The surface that this nanobody covers on its target, an Lrp/AsnC family transcriptional regulator (leucine-responsive regulatory protein) from Alphaproteobacteria, consists of a strand, the end of a helix and the loops beside them.

Target sequence: MDRIDRKILTLLQKDASIANNDLADLVGLSPSSCLRRVRQLKEKGIITKIVALTDPKKLGRTLKAIVTVKLADHGTVARKQWLTDMKCEVAISQIYSVSGETDAVVMFNLIDMEEFQELSQRLFADDENVIQYQSLFVLEQHKFDLALQP

Starting binder sequence: EVQLLESGGGEVQPGGSLRLSCAASGFTYGTILMSWYRQAPGKQREWVSTISRRGTIYYAESVKGRFTISRDNAKNTLYLQMSSLRAEDTAVYYCAKLVREKIPGGLTAKRYWGQGTLVTVKP

Modelled complex:
Amino acid sequence: MDRIDRKILTLLQKDASIANNDLADLVGLSPSSCLRRVRQLKEKGIITKIVALTDPKKLGRTLKAIVTVKLADHGTVARKQWLTDMKCEVAISQIYSVSGETDAVVMFNLIDMEEFQELSQRLFADDENVIQYQSLFVLEQHKFDLALQP
Amino acid sequence: EVQLLESGGGEVQPGGSLRLSCAASGFTYGTILMSWYRQAPGKQREWVSTISRRGTIYYAESVKGRFTISRDNAKNTLYLQMSSLRAEDTAVYYCAKLVREKIPGGLTAKRYWGQGTLVTVKP
């Protein structure tokens, strides 16, 4: 990956809707050469997908929660099934297995507290493999930036 | 206030059997898991077996097929039937209960331990 590819990635991570002609001008390439480089970055898997980011509040999802989860000691099969069920939930945007006392961290984008109460009951309280969980309701999001320095 | 008392430990020859009991007294409301753990000299306490409130049973790989966990809810007693005992099964065996409590925005857990009962498998 060369200097021009890194500049392309920086610009696309900022705004992937940029027209190819404008991108080419900014990186010092012909439009055809720029298009070829972007295609190669996708084929190599360096660009995995292009998606729109939305404002959750404007989609009616005004409640964001971070939940820490501690799971029981008794085996990997129950843990795998729990993760499978969690991955199917559209209100959950991120799930991490983490080191330390907590086993998982789960990020929710919820319509309201009523939705959270239903989901937490079903996913955590009703699951005997979940021994502890604690909810942290997000009061303000100060930074959310997915761009990485290439 | 929850008290757990293990019994049934002792000396046994290799290949032998023992049945451990754990009598519970005091408050048992909110128990979701009942478990056996063991601690060999100089080692960390390790999980052996669990039975959930709903009756789902789990075993550590080292004891599968040799140990059977069970309970008698009327007597408030947990059992561990141990068979085909080996030298590496020598340990103090502990009964444990896990109690979950609802808190604002979550669940917390408290584990109660018995005093332990010694199992010695002789050469």

Residues are numbered sequentially along each chain, without an antibody numbering scheme. Nothing here is measured: every structure and every effect on binding is a model's prediction.

At the start, the binder's CDR3 runs along the target strand from Ile131 to Ser135. CDR2 meets the target loop around Glu128, while framework, CDR1 and CDR2 residues gather around the target's Asp73 and His74. Each step makes substitutions in the best design so far and is judged against it.

Step 1. Is the Thr108Arg variant predicted to retain less affinity for the target than the starting design?

Result: No, it is predicted to hold more, and Arg108 is carried forward. Like threonine, arginine at this CDR3 position only grazes the target's Ile131 and Gln132, so its own contacts do not explain the gain. Elsewhere, binder Ala109 trades packing against target Gln132 for a backbone hydrogen bond to it, and binder Tyr37 now packs against target Asp73. The benefit may be indirect.

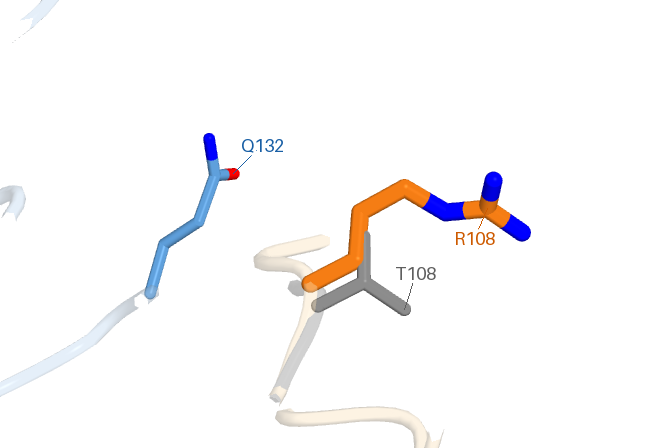
Thr108Arg near target Gln132, with the old side chain in gray, the new one in orange and the target in blue. Throughout, dashed lines are the polar contacts of just the one model drawn; a bond that most other predictions lack is treated as absent in the text.

Step 2. In which direction does the predicted affinity move with Gly106Phe/Ala109Gln?

Result: Far downward, and both substitutions are dropped. Beforehand, these CDR3 residues lie along the target strand, Gly106 brushing target Tyr133 and Ala109 contacting target Ile131 and Gln132. The variant cannot be placed reliably on the target, and this step cannot say which substitution is responsible.

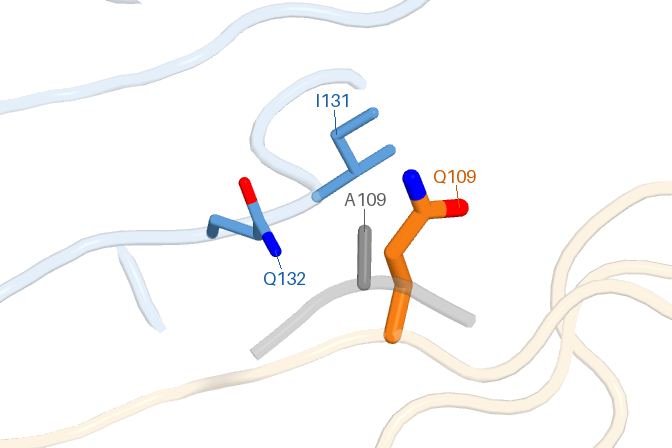
Ala109Gln beside target Ile131 and Gln132.

Step 3. After Gly106Val, is the binder expected to attach better than before?

Result: No, it is expected to attach far less well, so glycine stays. Where glycine lightly touches target Tyr133, valine leaves no dependable bound arrangement. A change at 106 is thus damaging by itself, perhaps because the loop needs glycine's small size or its unusual range of backbone angles.

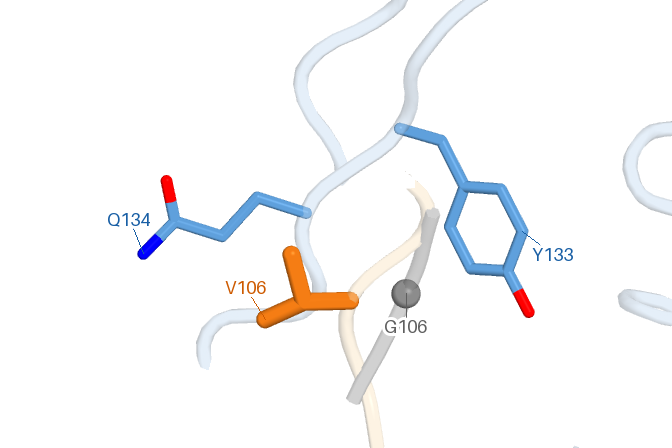
Gly106Val beside target Tyr133 and Gln134.

Step 4. Does Leu98Ile/Gly105Phe retain less computed affinity than the best design so far?

Result: No, it is computed to hold more, and both CDR3 substitutions are kept. Ile98 rests against target Ile131 just as leucine does. Phe105 preserves glycine's backbone hydrogen bonds to target Ser135 and adds packing against target Met113 and Phe137. Covering those hydrophobic side chains with a ring is a plausible source of the gain, although neither substitution is tested alone.

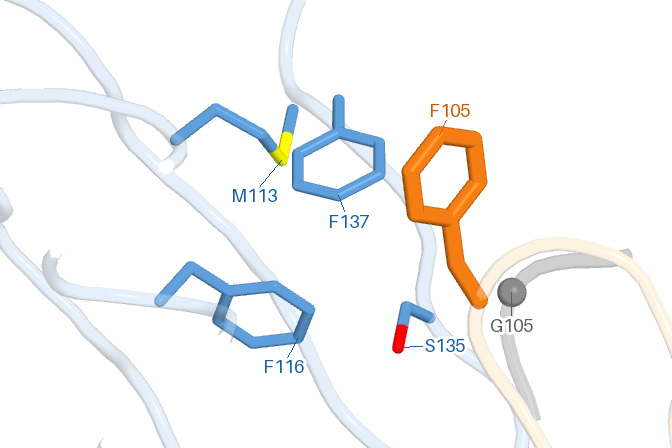
Gly105Phe among target Met113, Phe116, Ser135 and Phe137.

Step 5. Which way does the modelled affinity move with Ala109Pro?

Result: It stays about where it is, and alanine remains. Proline packs against target Ile131 and Gln132 but gives up alanine's backbone hydrogen bond to Gln132. New hydrogen bonds join binder Arg53 to target Glu128 and binder Arg100 to target Phe124, so gains and losses may cancel.

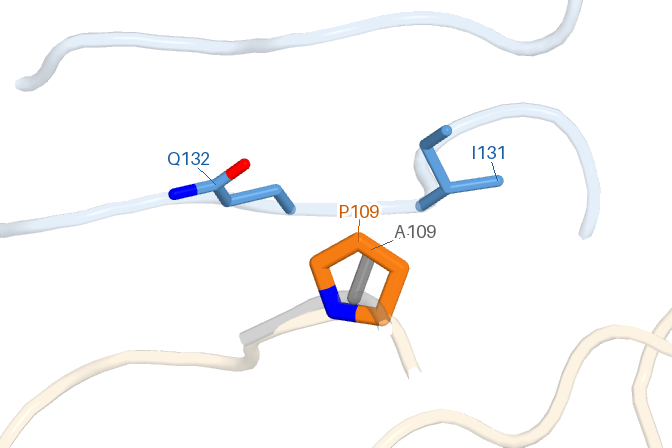
Ala109Pro beside target Ile131 and Gln132.

Step 6. With Ala109Phe, is the binder predicted to attach more tightly?

Result: No, the prediction is about as before, and the substitution is not adopted. The ring contacts target Ile131 and Gln132 and reaches target Lys70, but the backbone hydrogen bond to Gln132 again disappears. Extra contact with these largely polar neighbours seems to bring no net benefit.

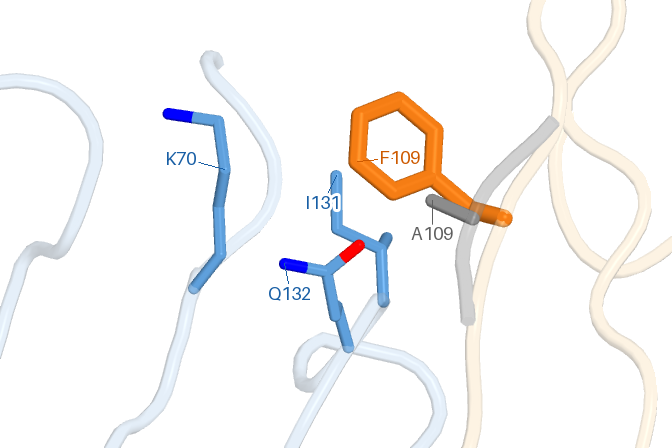
Ala109Phe with target Lys70, Ile131 and Gln132.

Step 7. Does the Leu107Ile variant retain less predicted affinity than the best design so far?

Result: No, it retains about the same, and the design is left unchanged. In CDR3, both isomers pack against target Ala125 and Tyr133 and pair their backbone with that of Tyr133. Moving the side chain's branch point apparently matters little.

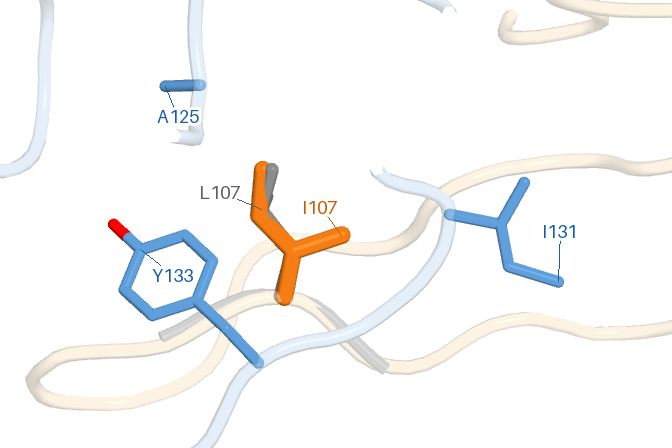
Leu107Ile with target Ala125, Ile131 and Tyr133.

Step 8. Where does Gly106Asp take the computed affinity?

Result: Downward, so it is discarded. Unlike glycine, aspartate packs against target Gln134 and hydrogen-bonds to the backbone of target Ser135. However, binder Phe105 loses its backbone pairing with Ser135, and binder Leu107 loses its packing against target Ala125. The new contacts appear to come at the expense of more valuable ones on either side.

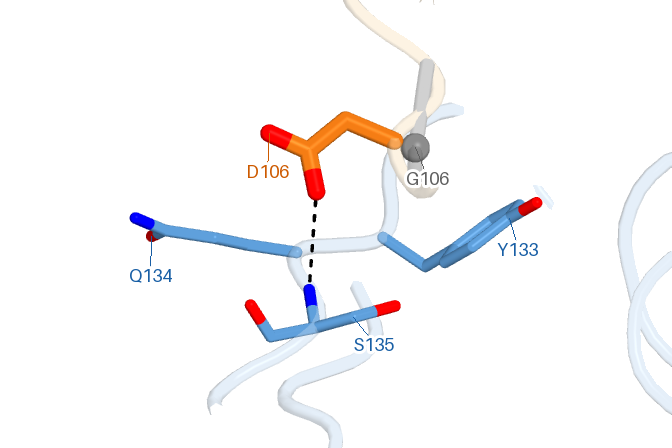
Gly106Asp beside target Tyr133, Gln134 and Ser135.

Step 9. Is the binder expected to hold the target better after Phe105Tyr?

Result: No, it is expected to hold about as before, and Phe105 stays. Tyrosine reproduces the packing against target Met113 and Phe137 and the backbone hydrogen bonds to target Ser135. The shared ring presumably does the packing, and the added hydroxyl finds no steady partner on the target.

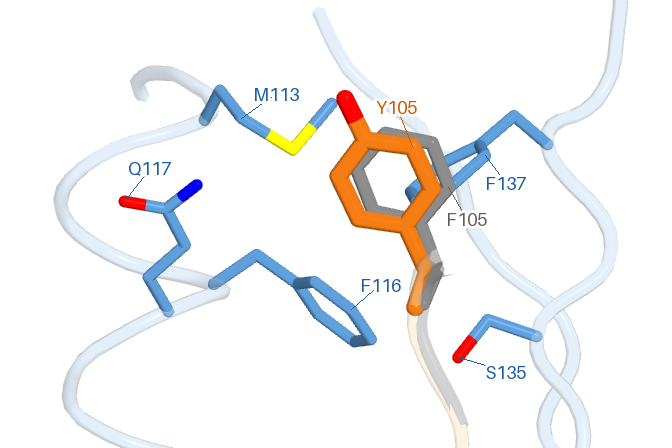
Phe105Tyr among target Met113, Phe116, Gln117, Ser135 and Phe137.

Step 10. Does Leu107Val leave less modelled affinity than the best design so far has?

Result: No, it leaves about the same, and valine is not taken up. The shorter side chain exchanges contact with target Ala125 for target Gln132, while packing and backbone pairing with target Tyr133 persist. The aliphatic residues tried here look roughly interchangeable.

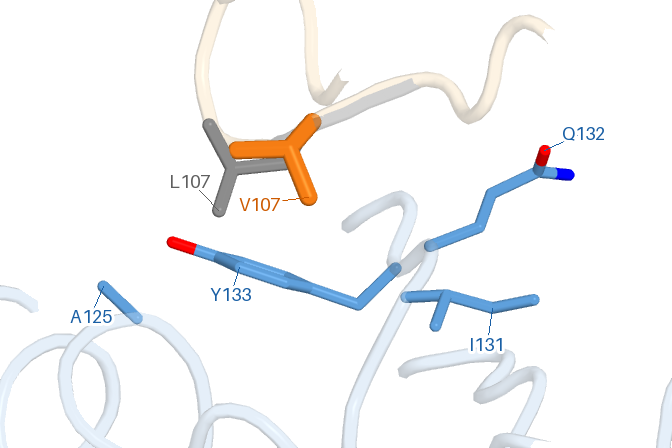
Leu107Val with target Ala125, Ile131, Gln132 and Tyr133.

Step 11. In which direction does the predicted affinity move with Gly106Met?

Result: Steeply downward, and glycine is retained. Glycine's faint touch on target Tyr133 gives way to packing against target Gln134. Binder Lys102 also gains a hydrogen bond to target Gln121, and binder Leu107 and Ala109 gain packing against target Gln132. These additions do not explain the loss; strain from fitting a side chain into the loop is one possibility.

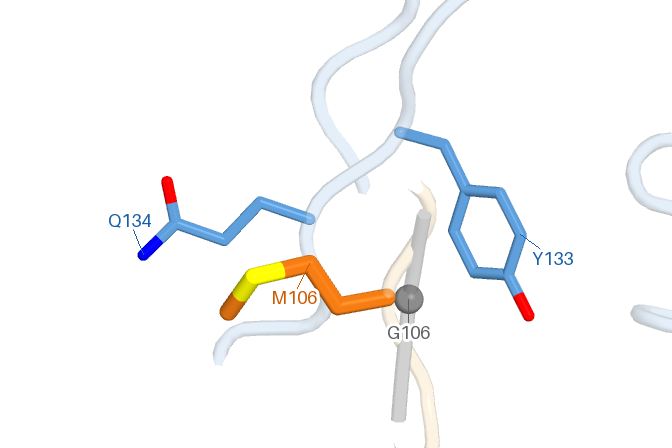
Gly106Met beside target Tyr133 and Gln134.

Step 12. After Leu107Phe, is the binder computed to attach better than before?

Result: Yes, it is computed to attach better, and Phe107 joins the design. It keeps leucine's contacts with target Ala125 and Tyr133, including the backbone pairing, and extends to target Val130, Ile131 and Gln132. A broad ring probably fills the space between helix and strand better than leucine, isoleucine or valine. Binder Arg100 also shifts its packing from target Ile131 to Ala125 and bonds to the backbone of target Phe124, while the backbone of binder Arg53 bonds to target Glu128.

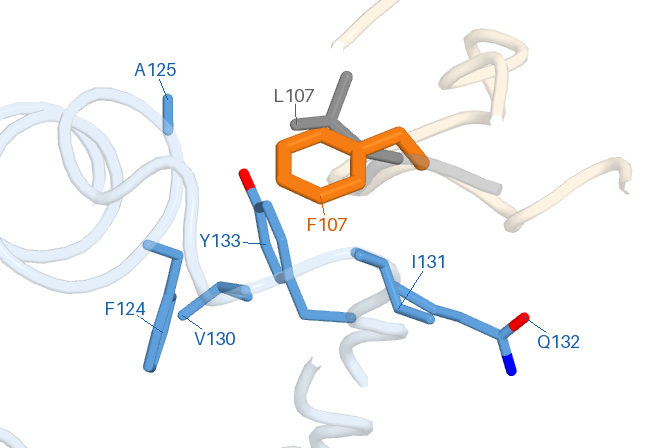
Leu107Phe among target Phe124, Ala125, Val130, Ile131, Gln132 and Tyr133.

Step 13. Is the Gly106Ala variant predicted to retain less affinity than the best design so far?

Result: Yes, it is predicted to retain less, and it is set aside. Alanine's backbone forms a hydrogen bond to target Tyr133, which glycine merely brushes. Binder Phe105 and Phe107 reach target Phe116 and Phe124, respectively, but binder Ile103 loses its packing against target Gln134. Even a methyl group is costly, which supports the idea that the loop's shape depends on glycine.

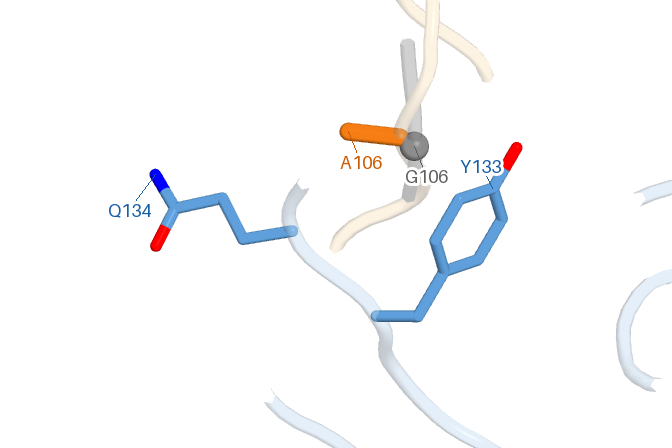
Gly106Ala beside target Tyr133 and Gln134.

Step 14. Which way does the expected affinity go with Arg100Phe?

Result: Far downward, so Arg100 remains. This CDR3 arginine packs against target Ala125 and hydrogen-bonds to the backbone of target Phe124, Ala125, Asp127 and Val130, where the helix runs into a loop. Exposed carbonyl oxygens at a helix end suit a positively charged donor. Phenylalanine's ring cannot supply those bonds, which may be why no credible bound position emerges.

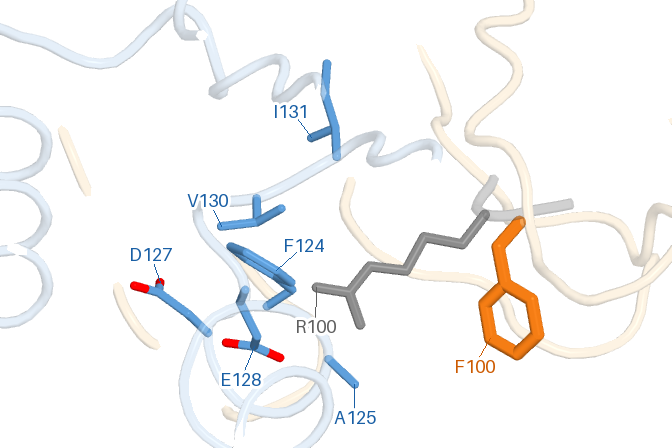
Arg100Phe, laid onto the earlier design's pose, with target Phe124, Ala125, Asp127, Glu128, Val130 and Ile131.

Step 15. With Arg100Phe/Phe105Thr, is the binder predicted to attach better?

Result: No, it is predicted to attach far less well, and neither substitution is kept. The pair removes both the arginine that bonds to the target's helix end and the ring that covers target Met113 and Phe137. The binder's placement is again uncertain. Since Arg100Phe alone causes a large loss, the effect of threonine cannot be read.

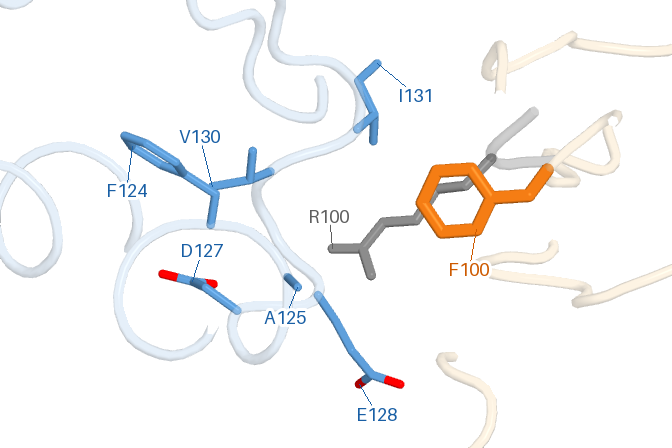
Arg100Phe in the double variant, laid onto the earlier design's pose, near target Phe124, Ala125, Asp127 and Val130.

Step 16. Does Tyr29Pro/Glu101Arg retain less computed affinity than the best design so far?

Result: No, it retains about the same, and the pair is not carried forward. Neither position 29 in CDR1 nor position 101 in CDR3 has a lasting contact with the target, before or after. That probably explains why a proline and a charge reversal matter so little, although binder Arg108 picks up packing against target Gln132.

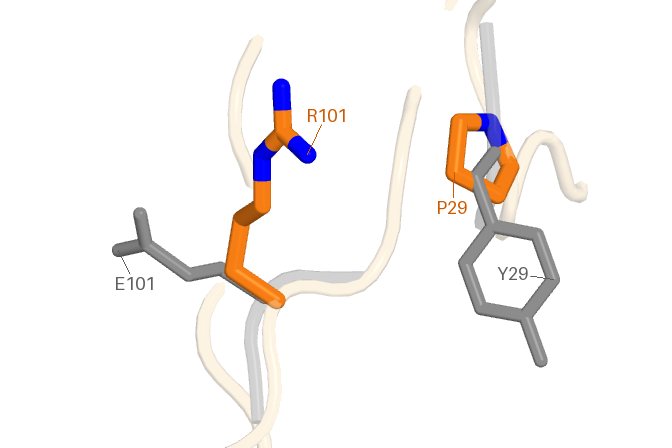
Tyr29Pro and Glu101Arg, with no target residue close enough to be drawn.

Step 17. In which direction does the modelled affinity move with Ser52Tyr?

Result: Downward, and serine stays. In CDR2, serine packs against target Glu128 and hydrogen-bonds to it. Tyrosine keeps the packing but bonds instead to target Asn129, against which it also rests. Hydrogen bonds from binder Arg53 to target Glu128 and from binder Tyr58 to target Asn129 vanish, as does the packing of binder Leu33 against target His74. The bulky ring seems to unsettle its neighbours.

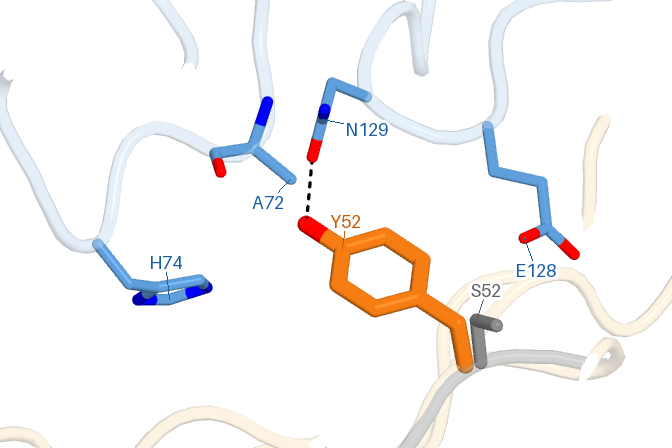
Ser52Tyr with target Ala72, His74, Glu128 and Asn129.

The best design overall is the one from step 12. It carries Leu98Ile/Gly105Phe/Leu107Phe/Thr108Arg, has a confidently modelled interface and is predicted to bind far better than the starting design.

Final binder sequence: EVQLLESGGGEVQPGGSLRLSCAASGFTYGTILMSWYRQAPGKQREWVSTISRRGTIYYAESVKGRFTISRDNAKNTLYLQMSSLRAEDTAVYYCAKIVREKIPFGFRAKRYWGQGTLVTVKP

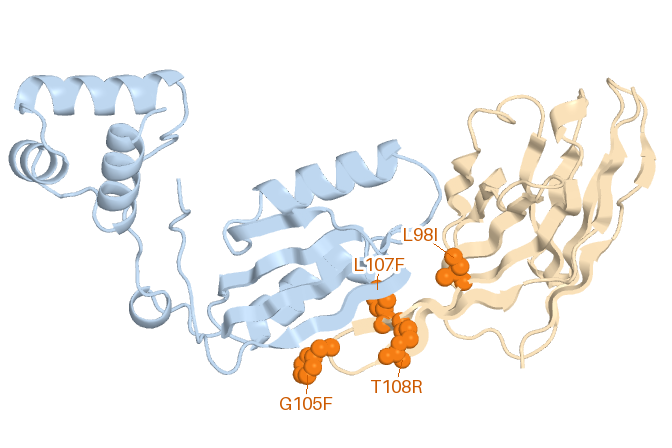
The whole final complex, with the target in pale blue, the binder in pale orange and the side chains that differ from the start as orange spheres.

Against this target, the predictions favor a CDR3 that pairs its backbone with target Tyr133 and Ser135 and lays aromatic rings on the adjoining surface. At binder position 107, phenylalanine does better than the aliphatic residues tried. At 105, phenylalanine and tyrosine cover target Met113 and Phe137 about equally well, though the gain over glycine is seen only together with binder Ile98, which lies against target Ile131. Arginine is favored at binder position 100, where it bonds to the backbone at the target's helix end, and at 108, for less evident reasons.

Outside CDR3, the favored design keeps a small polar Ser52 and a salt-bridging Arg54 at target Glu128. Its Leu33, Tyr37, Trp47, Thr50 and Tyr58 surround target Asp73 and His74, with CDR3 Arg111 forming a salt bridge to Asp73, though these positions are never varied. The substitutions tried at binder positions 29, 101 and 109 bring no predicted gain. The predictions argue against replacing binder Gly106, exchanging Arg100 for a nonpolar ring or putting a bulky residue at 52, even where the new side chain makes contacts of its own.